Researcher: The target is the protein-export protein SecB from Hyphomonas neptunium: MTDTSAAGNPTPGQQPANPPSLRVLGQYVKDLSFENPGHPPVQTQPNIDLGIDVGASPHADGNGLFEVSLKLSAKASAGDTVLFISELDYAGLFQLQNVPEGQVEAMLLIECPRLLFPFARRIIAEITREGGFPPLLIDPVDFVALYQSQYRRAAERAQNGNGGAS

The starting antibody Fv, numbered sequentially along each chain, is: VH: QVQLQQSGPRLVRPSQTLSLTCAISGDSVTHIFVSWSWIRQSPSRGLEWLGRTKFRSGWSNDYAVSVKSRITVNPDTSRNQFTLQLNSVTPEDTALYYCARLRNSLQTFFIWGQGTLVTVSS VL: QSALTQPASVSGSPGQSITISCTGTSSNIGGFNYVSWYQQHPDKAPKVLLYEVSERPSGVSSRFSGSKSGNTASLTISGLQAEDQADYHCSSPTSDNKYVFGGGTKLTVL

In silico complex, binder last:
Amino acid sequence: MTDTSAAGNPTPGQQPANPPSLRVLGQYVKDLSFENPGHPPVQTQPNIDLGIDVGASPHADGNGLFEVSLKLSAKASAGDTVLFISELDYAGLFQLQNVPEGQVEAMLLIECPRLLFPFARRIIAEITREGGFPPLLIDPVDFVALYQSQYRRAAERAQNGNGGAS
Amino acid sequence: QVQLQQSGPRLVRPSQTLSLTCAISGDSVTHIFVSWSWIRQSPSRGLEWLGRTKFRSGWSNDYAVSVKSRITVNPDTSRNQFTLQLNSVTPEDTALYYCARLRNSLQTFFIWGQGTLVTVSS
Amino acid sequence: QSALTQPASVSGSPGQSITISCTGTSSNIGGFNYVSWYQQHPDKAPKVLLYEVSERPSGVSSRFSGSKSGNTASLTISGLQAEDQADYHCSSPTSDNKYVFGGGTKLTVL
């Protein structure tokens, strides 16, 4: 497990306690699509437009349970010709125990998708292979950078609509 | 875009209960990465954090010691809002009241309501 | 009587640098790297200038910087401008899972 408390901040109000833990209770495909409009010659390295999104929601029965969703989208094209489009929603059910309140977000949006990504990466490679293309092996994702750019910065941007009037 | 819209009376008599409502748009009161607070401001006390409600796997609240015996902060998931009730008010409770959303991982209030000036007097 | 102590007022001339202090205890400022600074113009809600001691939200000028040593945090405004005239508030979470603000500092640009 990567230490996600790189900033060195203890969580406010947290007493010294048992060590934090993360359990993977299950993982599964929530949605998978692959569109192949035609069978092109397999000789050109396509341009790949890759989208990545991570979400988390509490599970219905509580008790530190969360579903984390890793959504991948890939559109391959050669010039104006679309070779394939694929979308994957790959999720896991995670149990967090003794995780300090201020670290829950990073655990769910960095560590959990990091655990899911190798499986999601393989699914995309296999579905593109079955589509008649060289397998698309998505490069490793820097989930720390994704978290900083997409989730922490969202909090900053929100104040522009609320308190940014000039 | 997330916005907080406050409503409630601006004049409350001593010994009565001050009730304010904060309606949330663009987010859910059950958002697990935030918490929902009431903060007041007066010339003599500056900004004063009063209390919060938050949802994780259930609801929990924290209150400032100075008001703990008199305060309740209640979420309302069906209306997507949260309320302040402050019992047994005195003129010292006269202040500009804000609701605000804290981003838990940053421990910072990025989103504030418009403010409600409440006067407690006879 | 705020939990965090700030000077009541500071002043400076355009182009100068000024520093506003925020002093707490080991149960708040000293125990966390979660110091936030808010700017508040008259009749407006506070706006975040800094969080996590020194992090600047997008859209906030690099003239605003922050630091912390022990139980004291500092906000520095360089290249002072007229629009910087406002109230400034610091804040911190506490070890008992609560939250505190400073008393506020009125900055006057001369």
């Amino acid at each position: 497990m990567t230490d996600t408390s790189a900033a060195g901040n203890p969580t406010p109000g947290q007493q010294p306690a048992n060590p934090p833990s993360l359990r993977v209770l299950g993982q599964y495909v929530k949605d998978l699509s692959f569109e192949n409009p035609g069978h092109p010659p397999v000789q050109t390295q396509p341009n790949i437009d890759l989208g990545i999104d991570v979400g988390a929601s509490p599970h219905a029965d509580g008790n530190g349970l969360f579903e984390v969703s890793l959504k991948l989208s890939a559109k391959a094209s050669a010039g104006d010709t679309v070779l394939f489009i694929s979308e994957l929603d790959y999720a896991g059910l995670f149990q967090l125990q003794n995780v300090p309140e201020g670290q829950v977000e990073a655990m769910l949006l960095i560590e959990c998708p990091r655990l899911l990504f190798p499986f999601a990466r393989r699914i995309i490679a296999e579905i593109t292979r079955e589509g008649g293309f060289p397998p698309l092996l998505i490069d490793p994702v820097d989930f720390v950078a994704l978290y900083q750019s997409q989730y922490r910065r969202a909090a900053e941007r929100a104040q522009n609509g609320n308190g940014g009037a000039s | 875009q997330v916005q907080l819209q406050q409503s409630g009376p601006r004049l409350v008599r001593p010994s009565q209960t001050l009730s304010l409502t904060c309606a949330i748009s663009g987010d859910s009161v059950t958002h697990i990465f935030v918490s929902w607070s009431w903060i007041r401001q007066s010339p003599s006390r500056g900004l004063e954090w009063l209390g919060r409600t938050k949802f994780r796997s259930g609801w929990s609240n924290d209150y400032a010691v100075s008001v703990k015996s008199r305060i309740t902060v209640n979420p309302d998931t069906s209306r997507n809002q949260f309320t302040l009730q402050l019992n047994s008010v005195t003129p010292e409770d006269t202040a500009l009241y804000y609701c605000a959303r804290l981003r838990n991982s940053l421990q910072t209030f990025f989103i504030w309501g418009q403010g409600t000036l409440v006067t407690v007097s006879s | 009587q705020s939990a965090l102590t700030q000077p009541a007022s500071v002043s400076g001339s355009p182009g100068q640098s000024i520093t506003i202090s925020c002093t707490g205890t080991s149960s708040n400022i000293g125990g966390f790297n979660y110091v936030s600074w808010y700017q508040q113009h008259p009749d407006k809600a506070p706006k975040v200038l800094l969080y996590e001691v020194s992090e600047r939200p997008s859209g906030v000028s690099s003239r605003f910087s922050g630091s912390k040593s022990g139980n004291t945090a500092s906000l520095t405004i360089s290249g002072l401008q007229a629009e910087d005239q406002a109230d400034y508030h610091c804040s911190s979470p506490t070890s008992d899972n609560k939250y505190v603000f400073g008393g506020g500092t009125k900055l006057t640009v001369l």

Modeller: However plausible they seem, the structures and binding effects here are predictions, not measurements.

Researcher: What does heavy-chain F33Y, in CDR-H1, do in the first round?

Modeller: Computed binding goes down sharply. Heavy-chain F33 rests against target E105, L108 and L109, a partly hydrophobic helical surface, whereas with Y33 the antibody cannot be placed reliably. The added hydroxyl may be costly to bury there. The start remains the working design.

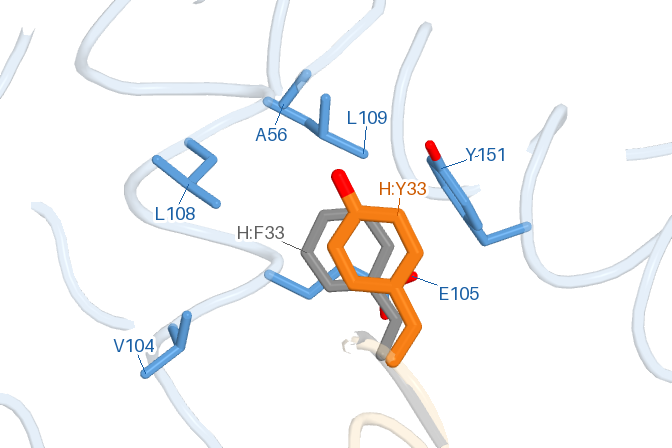
Heavy-chain F33Y near target E105, L108 and L109, with the old side chain gray, the new one orange and target residues blue. The close-ups each come from a single predicted structure, whose polar contacts are dashed; some don't hold up in repeat predictions, and the text doesn't count them.

Researcher: What about heavy-chain R56Q, in CDR-H2?

Modeller: That variant is more likely to bind, by the model, and becomes the working design. Heavy-chain R56 forms a salt bridge with target E101, while Q56 lies against target F66 and V104. A shorter, neutral side chain seems to fit this patch well enough to outweigh the lost charge pair.

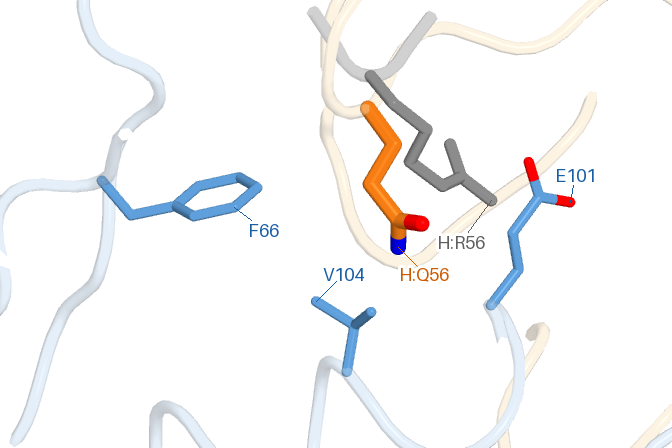
Heavy-chain R56Q with target F66, E101 and V104.

Researcher: Next come heavy-chain R103D and Q107G in CDR-H3, with light-chain P93A in CDR-L3.

Modeller: Computed binding goes up, and all three mutations carry forward. The contacts do not explain why. Heavy-chain R103 has a salt bridge to target E105 and touches target A155, whereas D103 puts a negative charge beside E105. Heavy-chain G107 and light-chain A93 both give up contact with target P12, already faint for Q107. This round cannot credit any one mutation.

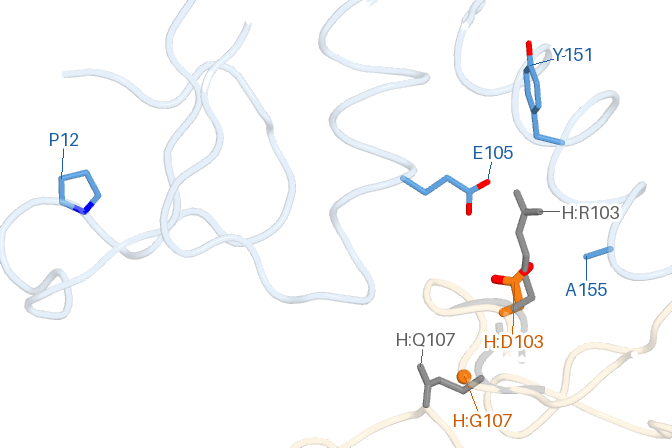
Heavy-chain R103D and Q107G with target P12, E105 and A155.

Researcher: How do heavy-chain F33Y and F55V fare alongside light-chain Y34L?

Modeller: By the model, the antibody is far less likely to bind, so the working design stays. Heavy-chain F33 normally covers target V104, E105, L108 and L109, heavy-chain F55 in CDR-H2 meets target P58, and light-chain Y34 in CDR-L1 grazes target G102. The variant has no dependable placement. F33Y is a suspect, given the first round, but the others may contribute.

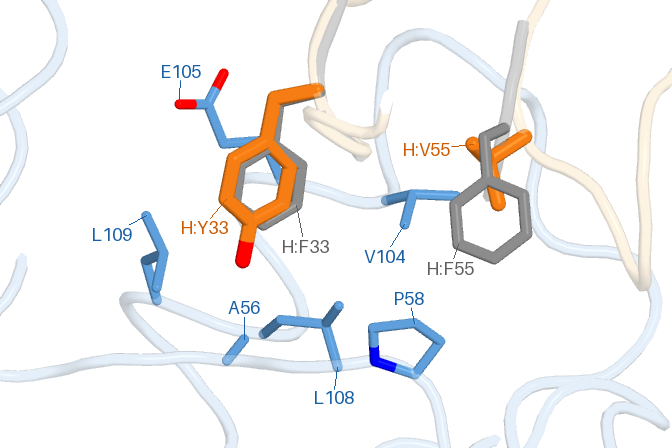
Heavy-chain F33Y and F55V, laid onto the earlier design's pose, with target P58, E105, L108 and L109.

Researcher: And heavy-chain Q56L and I111F with light-chain Y51N?

Modeller: Computed binding drops steeply, and none is kept. In the working design, heavy-chain Q56 meets target F66 and V104, heavy-chain I111 in CDR-H3 touches target A158 and N162, and light-chain framework Y51 hydrogen-bonds to target E156. The new complex is too uncertain to read. Lost polar groups or crowding by the added ring could be responsible.

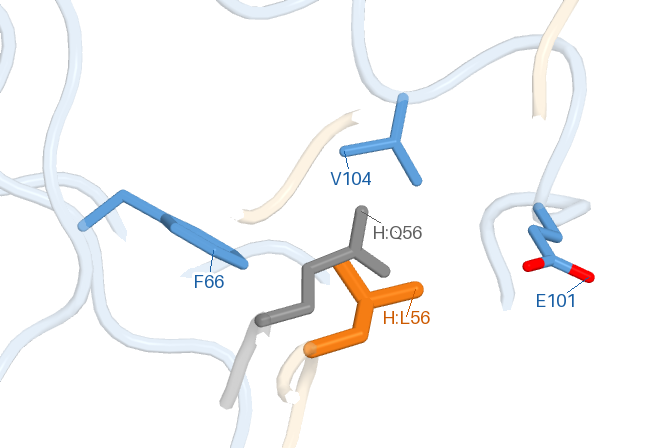
Heavy-chain Q56L with target F66, E101 and V104.

Researcher: What happens with heavy-chain I32V, in CDR-H1?

Modeller: It is less likely to bind, by the model, so I32 stays. Heavy-chain I32 spans target strand residues A56, P58 and F66. V32, one carbon smaller, no longer reaches A56. Heavy-chain F33 picks up that contact, while heavy-chain L106 loses target R152. The smaller side chain probably fills this hydrophobic patch less well.

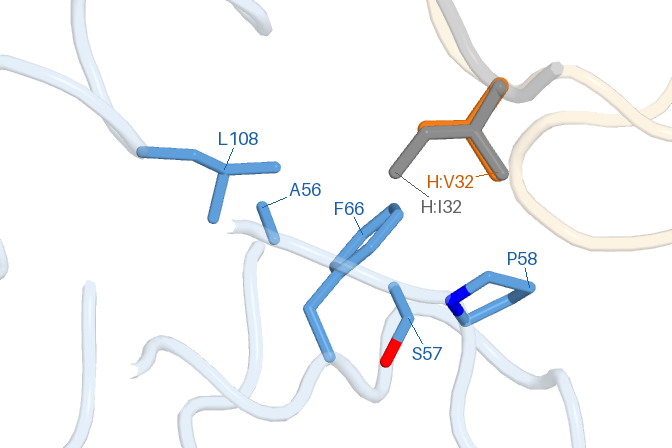
Heavy-chain I32V with target A56, P58 and F66.

Researcher: Suppose heavy-chain I32L comes with heavy-chain F110I in CDR-H3 and light-chain P57R in CDR-L2.

Modeller: Computed binding goes down, leaving the working design unchanged. Heavy-chain L32 keeps the partners of I32, but heavy-chain I110 retains only target E156, losing A155 and Q159. Light-chain P57 leans on target E156, whereas R57 hydrogen-bonds to the target backbone at E156 and A158. The antibody also shifts: light-chain V48 loses target Q159, and heavy-chain N104 gains a hydrogen bond to target E101. A looser hold around Q159 may matter, though no mutation is isolated.

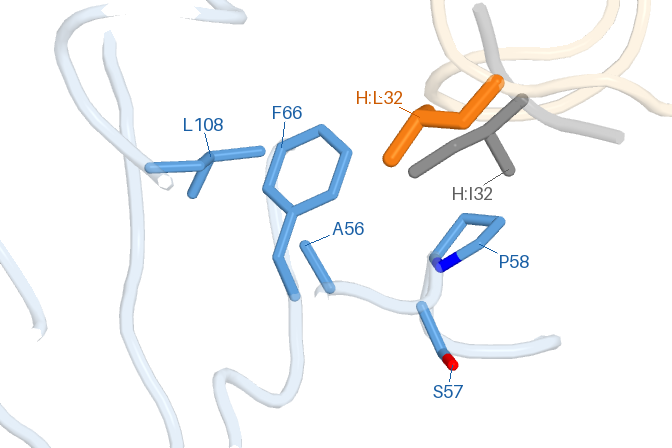
Heavy-chain I32L with target A56, P58 and F66.

Researcher: What if heavy-chain I32L is joined instead by light-chain Y51R and, in CDR-L2, R56S?

Modeller: Computed binding is about the same, and the set is not adopted. Heavy-chain L32 adds target S57 to the partners of I32. Light-chain R51 replaces the hydrogen bond to target E156 with a salt bridge, while light-chain S56 loses a marginal contact there. As the antibody shifts, it gains polar links to target E101, R152 and Q159, but heavy-chain F110 and I111 and light-chain V48 each give up an interaction. Gains and losses may cancel.

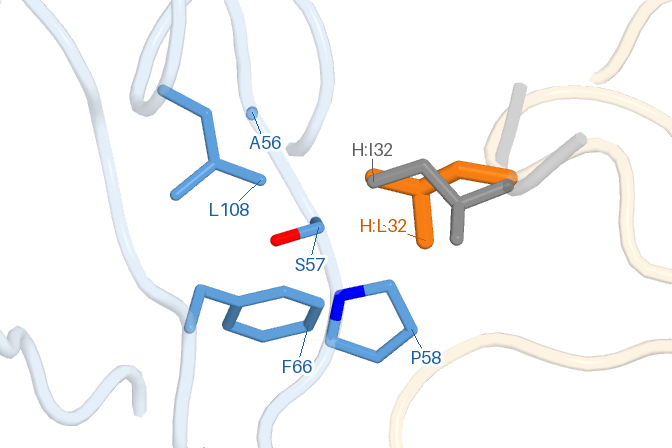
Heavy-chain I32L with target A56, S57, P58 and F66.

Researcher: How about heavy-chain F33H, Q56I and N104Q, one in each heavy-chain CDR?

Modeller: The model makes this variant far less likely to bind, and it is set aside. Beforehand, heavy-chain F33 sits on the target helix around L108, heavy-chain Q56 meets target F66 and V104, and heavy-chain N104 touches target E101. Afterwards, no trustworthy arrangement emerges. A more polar ring at heavy-chain 33 would fit the earlier trouble, but the three effects cannot be separated.

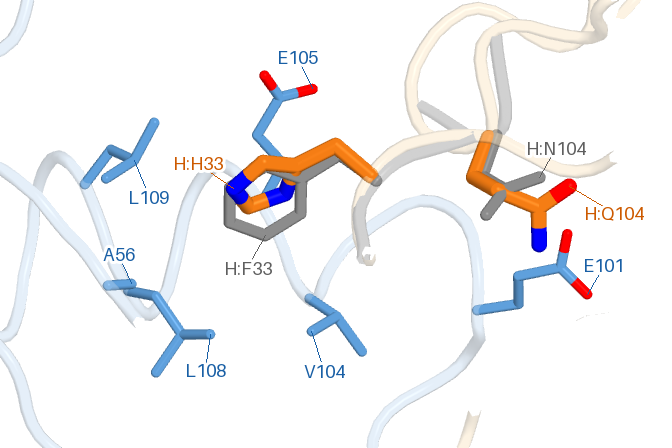
Heavy-chain F33H and N104Q, laid onto the earlier design's pose, with target E101, V104, E105 and L108.

Researcher: What does heavy-chain F55Y do alone?

Modeller: Computed binding holds steady, and F55 stays. Either ring lies against target P58, a common pairing of aromatic and proline, and the hydroxyl appears to add nothing.

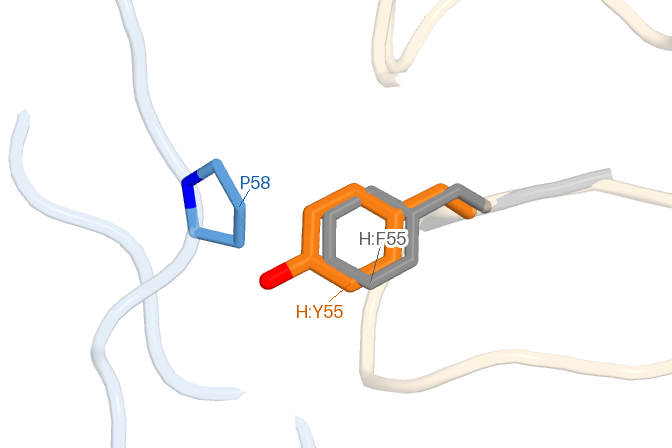
Heavy-chain F55Y with target P58.

Researcher: And light-chain Y51L?

Modeller: It is about as likely to bind, by the model, so the working design keeps Y51. Light-chain L51 cannot make the hydrogen bond to target E156 and has no lasting target contact. Light-chain S58 loses its backbone hydrogen bond to E156 too, which suggests these links contribute little.

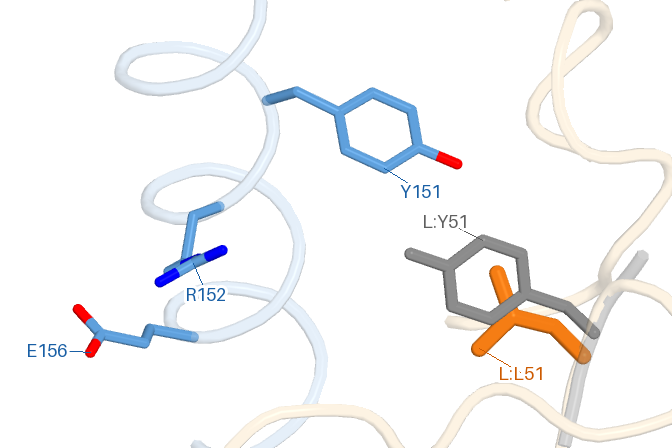
Light-chain Y51L with target Y151, R152 and E156.

Researcher: What follows from heavy-chain D103R, which restores the starting residue?

Modeller: Computed binding rises, and R103 enters the working design. Where heavy-chain D103 faces target E105 with a like charge, R103 forms a salt bridge and also reaches target A155. Charge complementarity is the likely reason. The third round's gain therefore seems to come from heavy-chain Q107G, light-chain P93A or both.

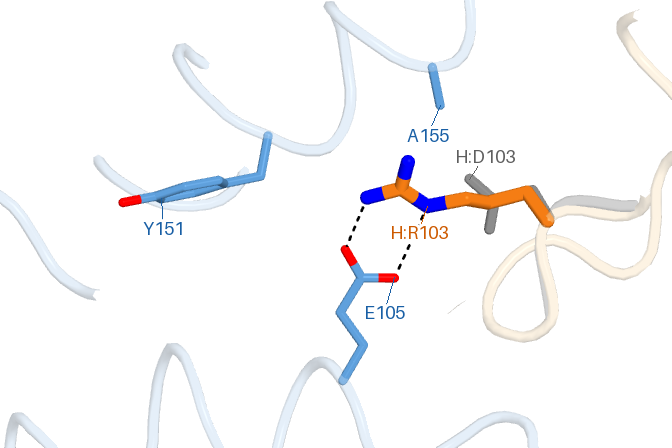
Heavy-chain D103R with target E105, Y151 and A155.

Researcher: What about its neighbour, with heavy-chain N104L?

Modeller: The antibody becomes more likely to bind, by the model, and the mutation carries forward. Both side chains touch target E101, so the contacts leave the gain unexplained. Heavy-chain L104 may sit better along the nonpolar stem of E101.

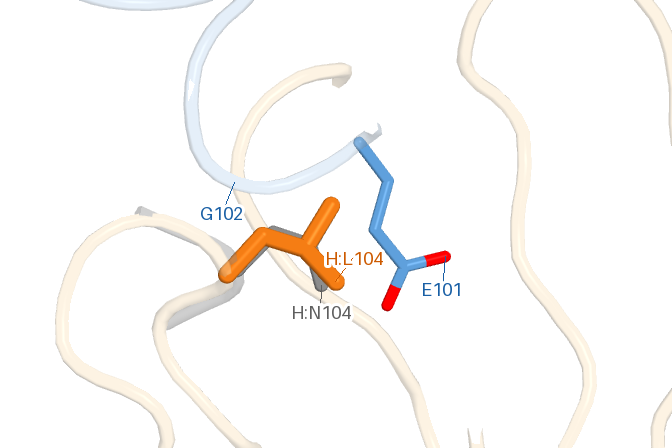
Heavy-chain N104L with target E101 and G102.

Researcher: How does heavy-chain S57Y, in CDR-H2, compare?

Modeller: Computed binding is essentially unchanged, so S57 stays. Heavy-chain S57 hydrogen-bonds to the target backbone at N63 and G64 and touches target F66. Y57 instead meets target G64, L96 and V104 and bonds to the backbone of target V99. Heavy-chain Q56 and G58 also gain hydrogen bonds to target E101 and G62, respectively. The new contacts apparently only offset those surrendered.

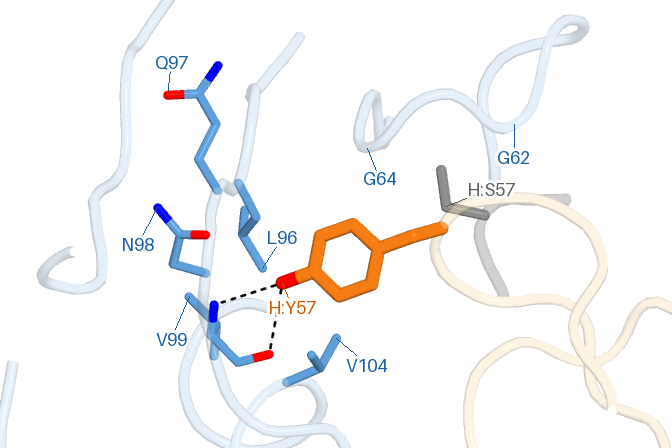
Heavy-chain S57Y with target G64, L96, V99 and V104.

Researcher: What does heavy-chain F33Y do in this working design?

Modeller: Computed binding goes down, though less severely than in the first round, and F33 stays. Heavy-chain Y33 keeps target E105 and L109 but loses V104 and L108, again suggesting that the hydroxyl disturbs a hydrophobic fit. New contacts from heavy-chain Q56 to the backbone of target E101, and from light-chain F32 to target P12, do not compensate.

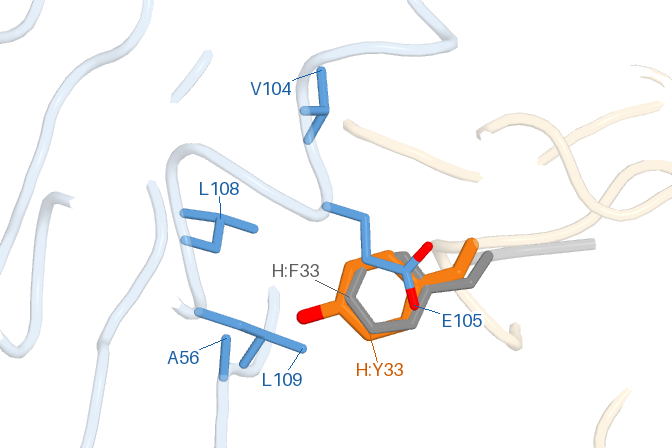
Heavy-chain F33Y with target V104, E105, L108 and L109.

Researcher: Which design ranks best overall?

Modeller: The one carrying heavy-chain R56Q, N104L and Q107G with light-chain P93A. By the model, it is far more likely to bind than the start, and its interface is confidently predicted. Its sequence is: VH: QVQLQQSGPRLVRPSQTLSLTCAISGDSVTHIFVSWSWIRQSPSRGLEWLGRTKFQSGWSNDYAVSVKSRITVNPDTSRNQFTLQLNSVTPEDTALYYCARLRLSLGTFFIWGQGTLVTVSS VL: QSALTQPASVSGSPGQSITISCTGTSSNIGGFNYVSWYQQHPDKAPKVLLYEVSERPSGVSSRFSGSKSGNTASLTISGLQAEDQADYHCSSATSDNKYVFGGGTKLTVL

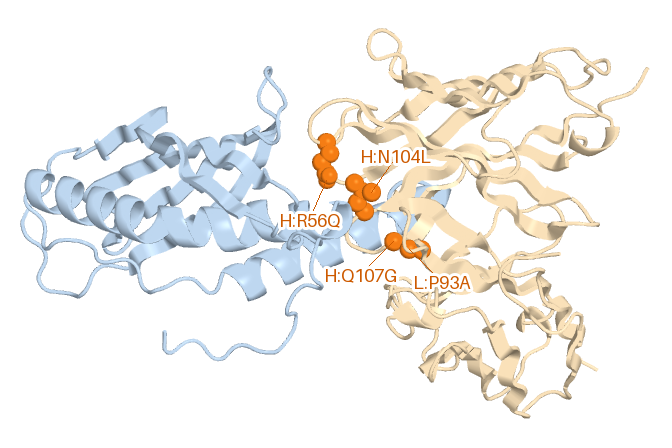
The whole final complex, with the target pale blue, the binder pale orange and side chains that differ from the start as orange spheres.

Researcher: So what does this target want from a binder?

Modeller: The predictions favor a closely fitted hydrophobic centre, with heavy-chain F33 against target V104, L108 and L109, and heavy-chain I32 across target A56, P58 and F66. Beside it, they prefer Q to R at heavy-chain 56 and accept either F or Y at heavy-chain 55.

They also favor positive charge opposite the acidic helix face. Heavy-chain R103 pairs with target E105, and heavy-chain R52 and K54, neither varied here, pair with target E101, where nonpolar heavy-chain L104 also lies. Small residues at heavy-chain 107 and light-chain 93 are favored as a pair, while light-chain 51 and heavy-chain 57 tolerate some change.

The predictions argue against a polar ring at heavy-chain 33, a smaller side chain at heavy-chain 32 and a negative charge facing target E105.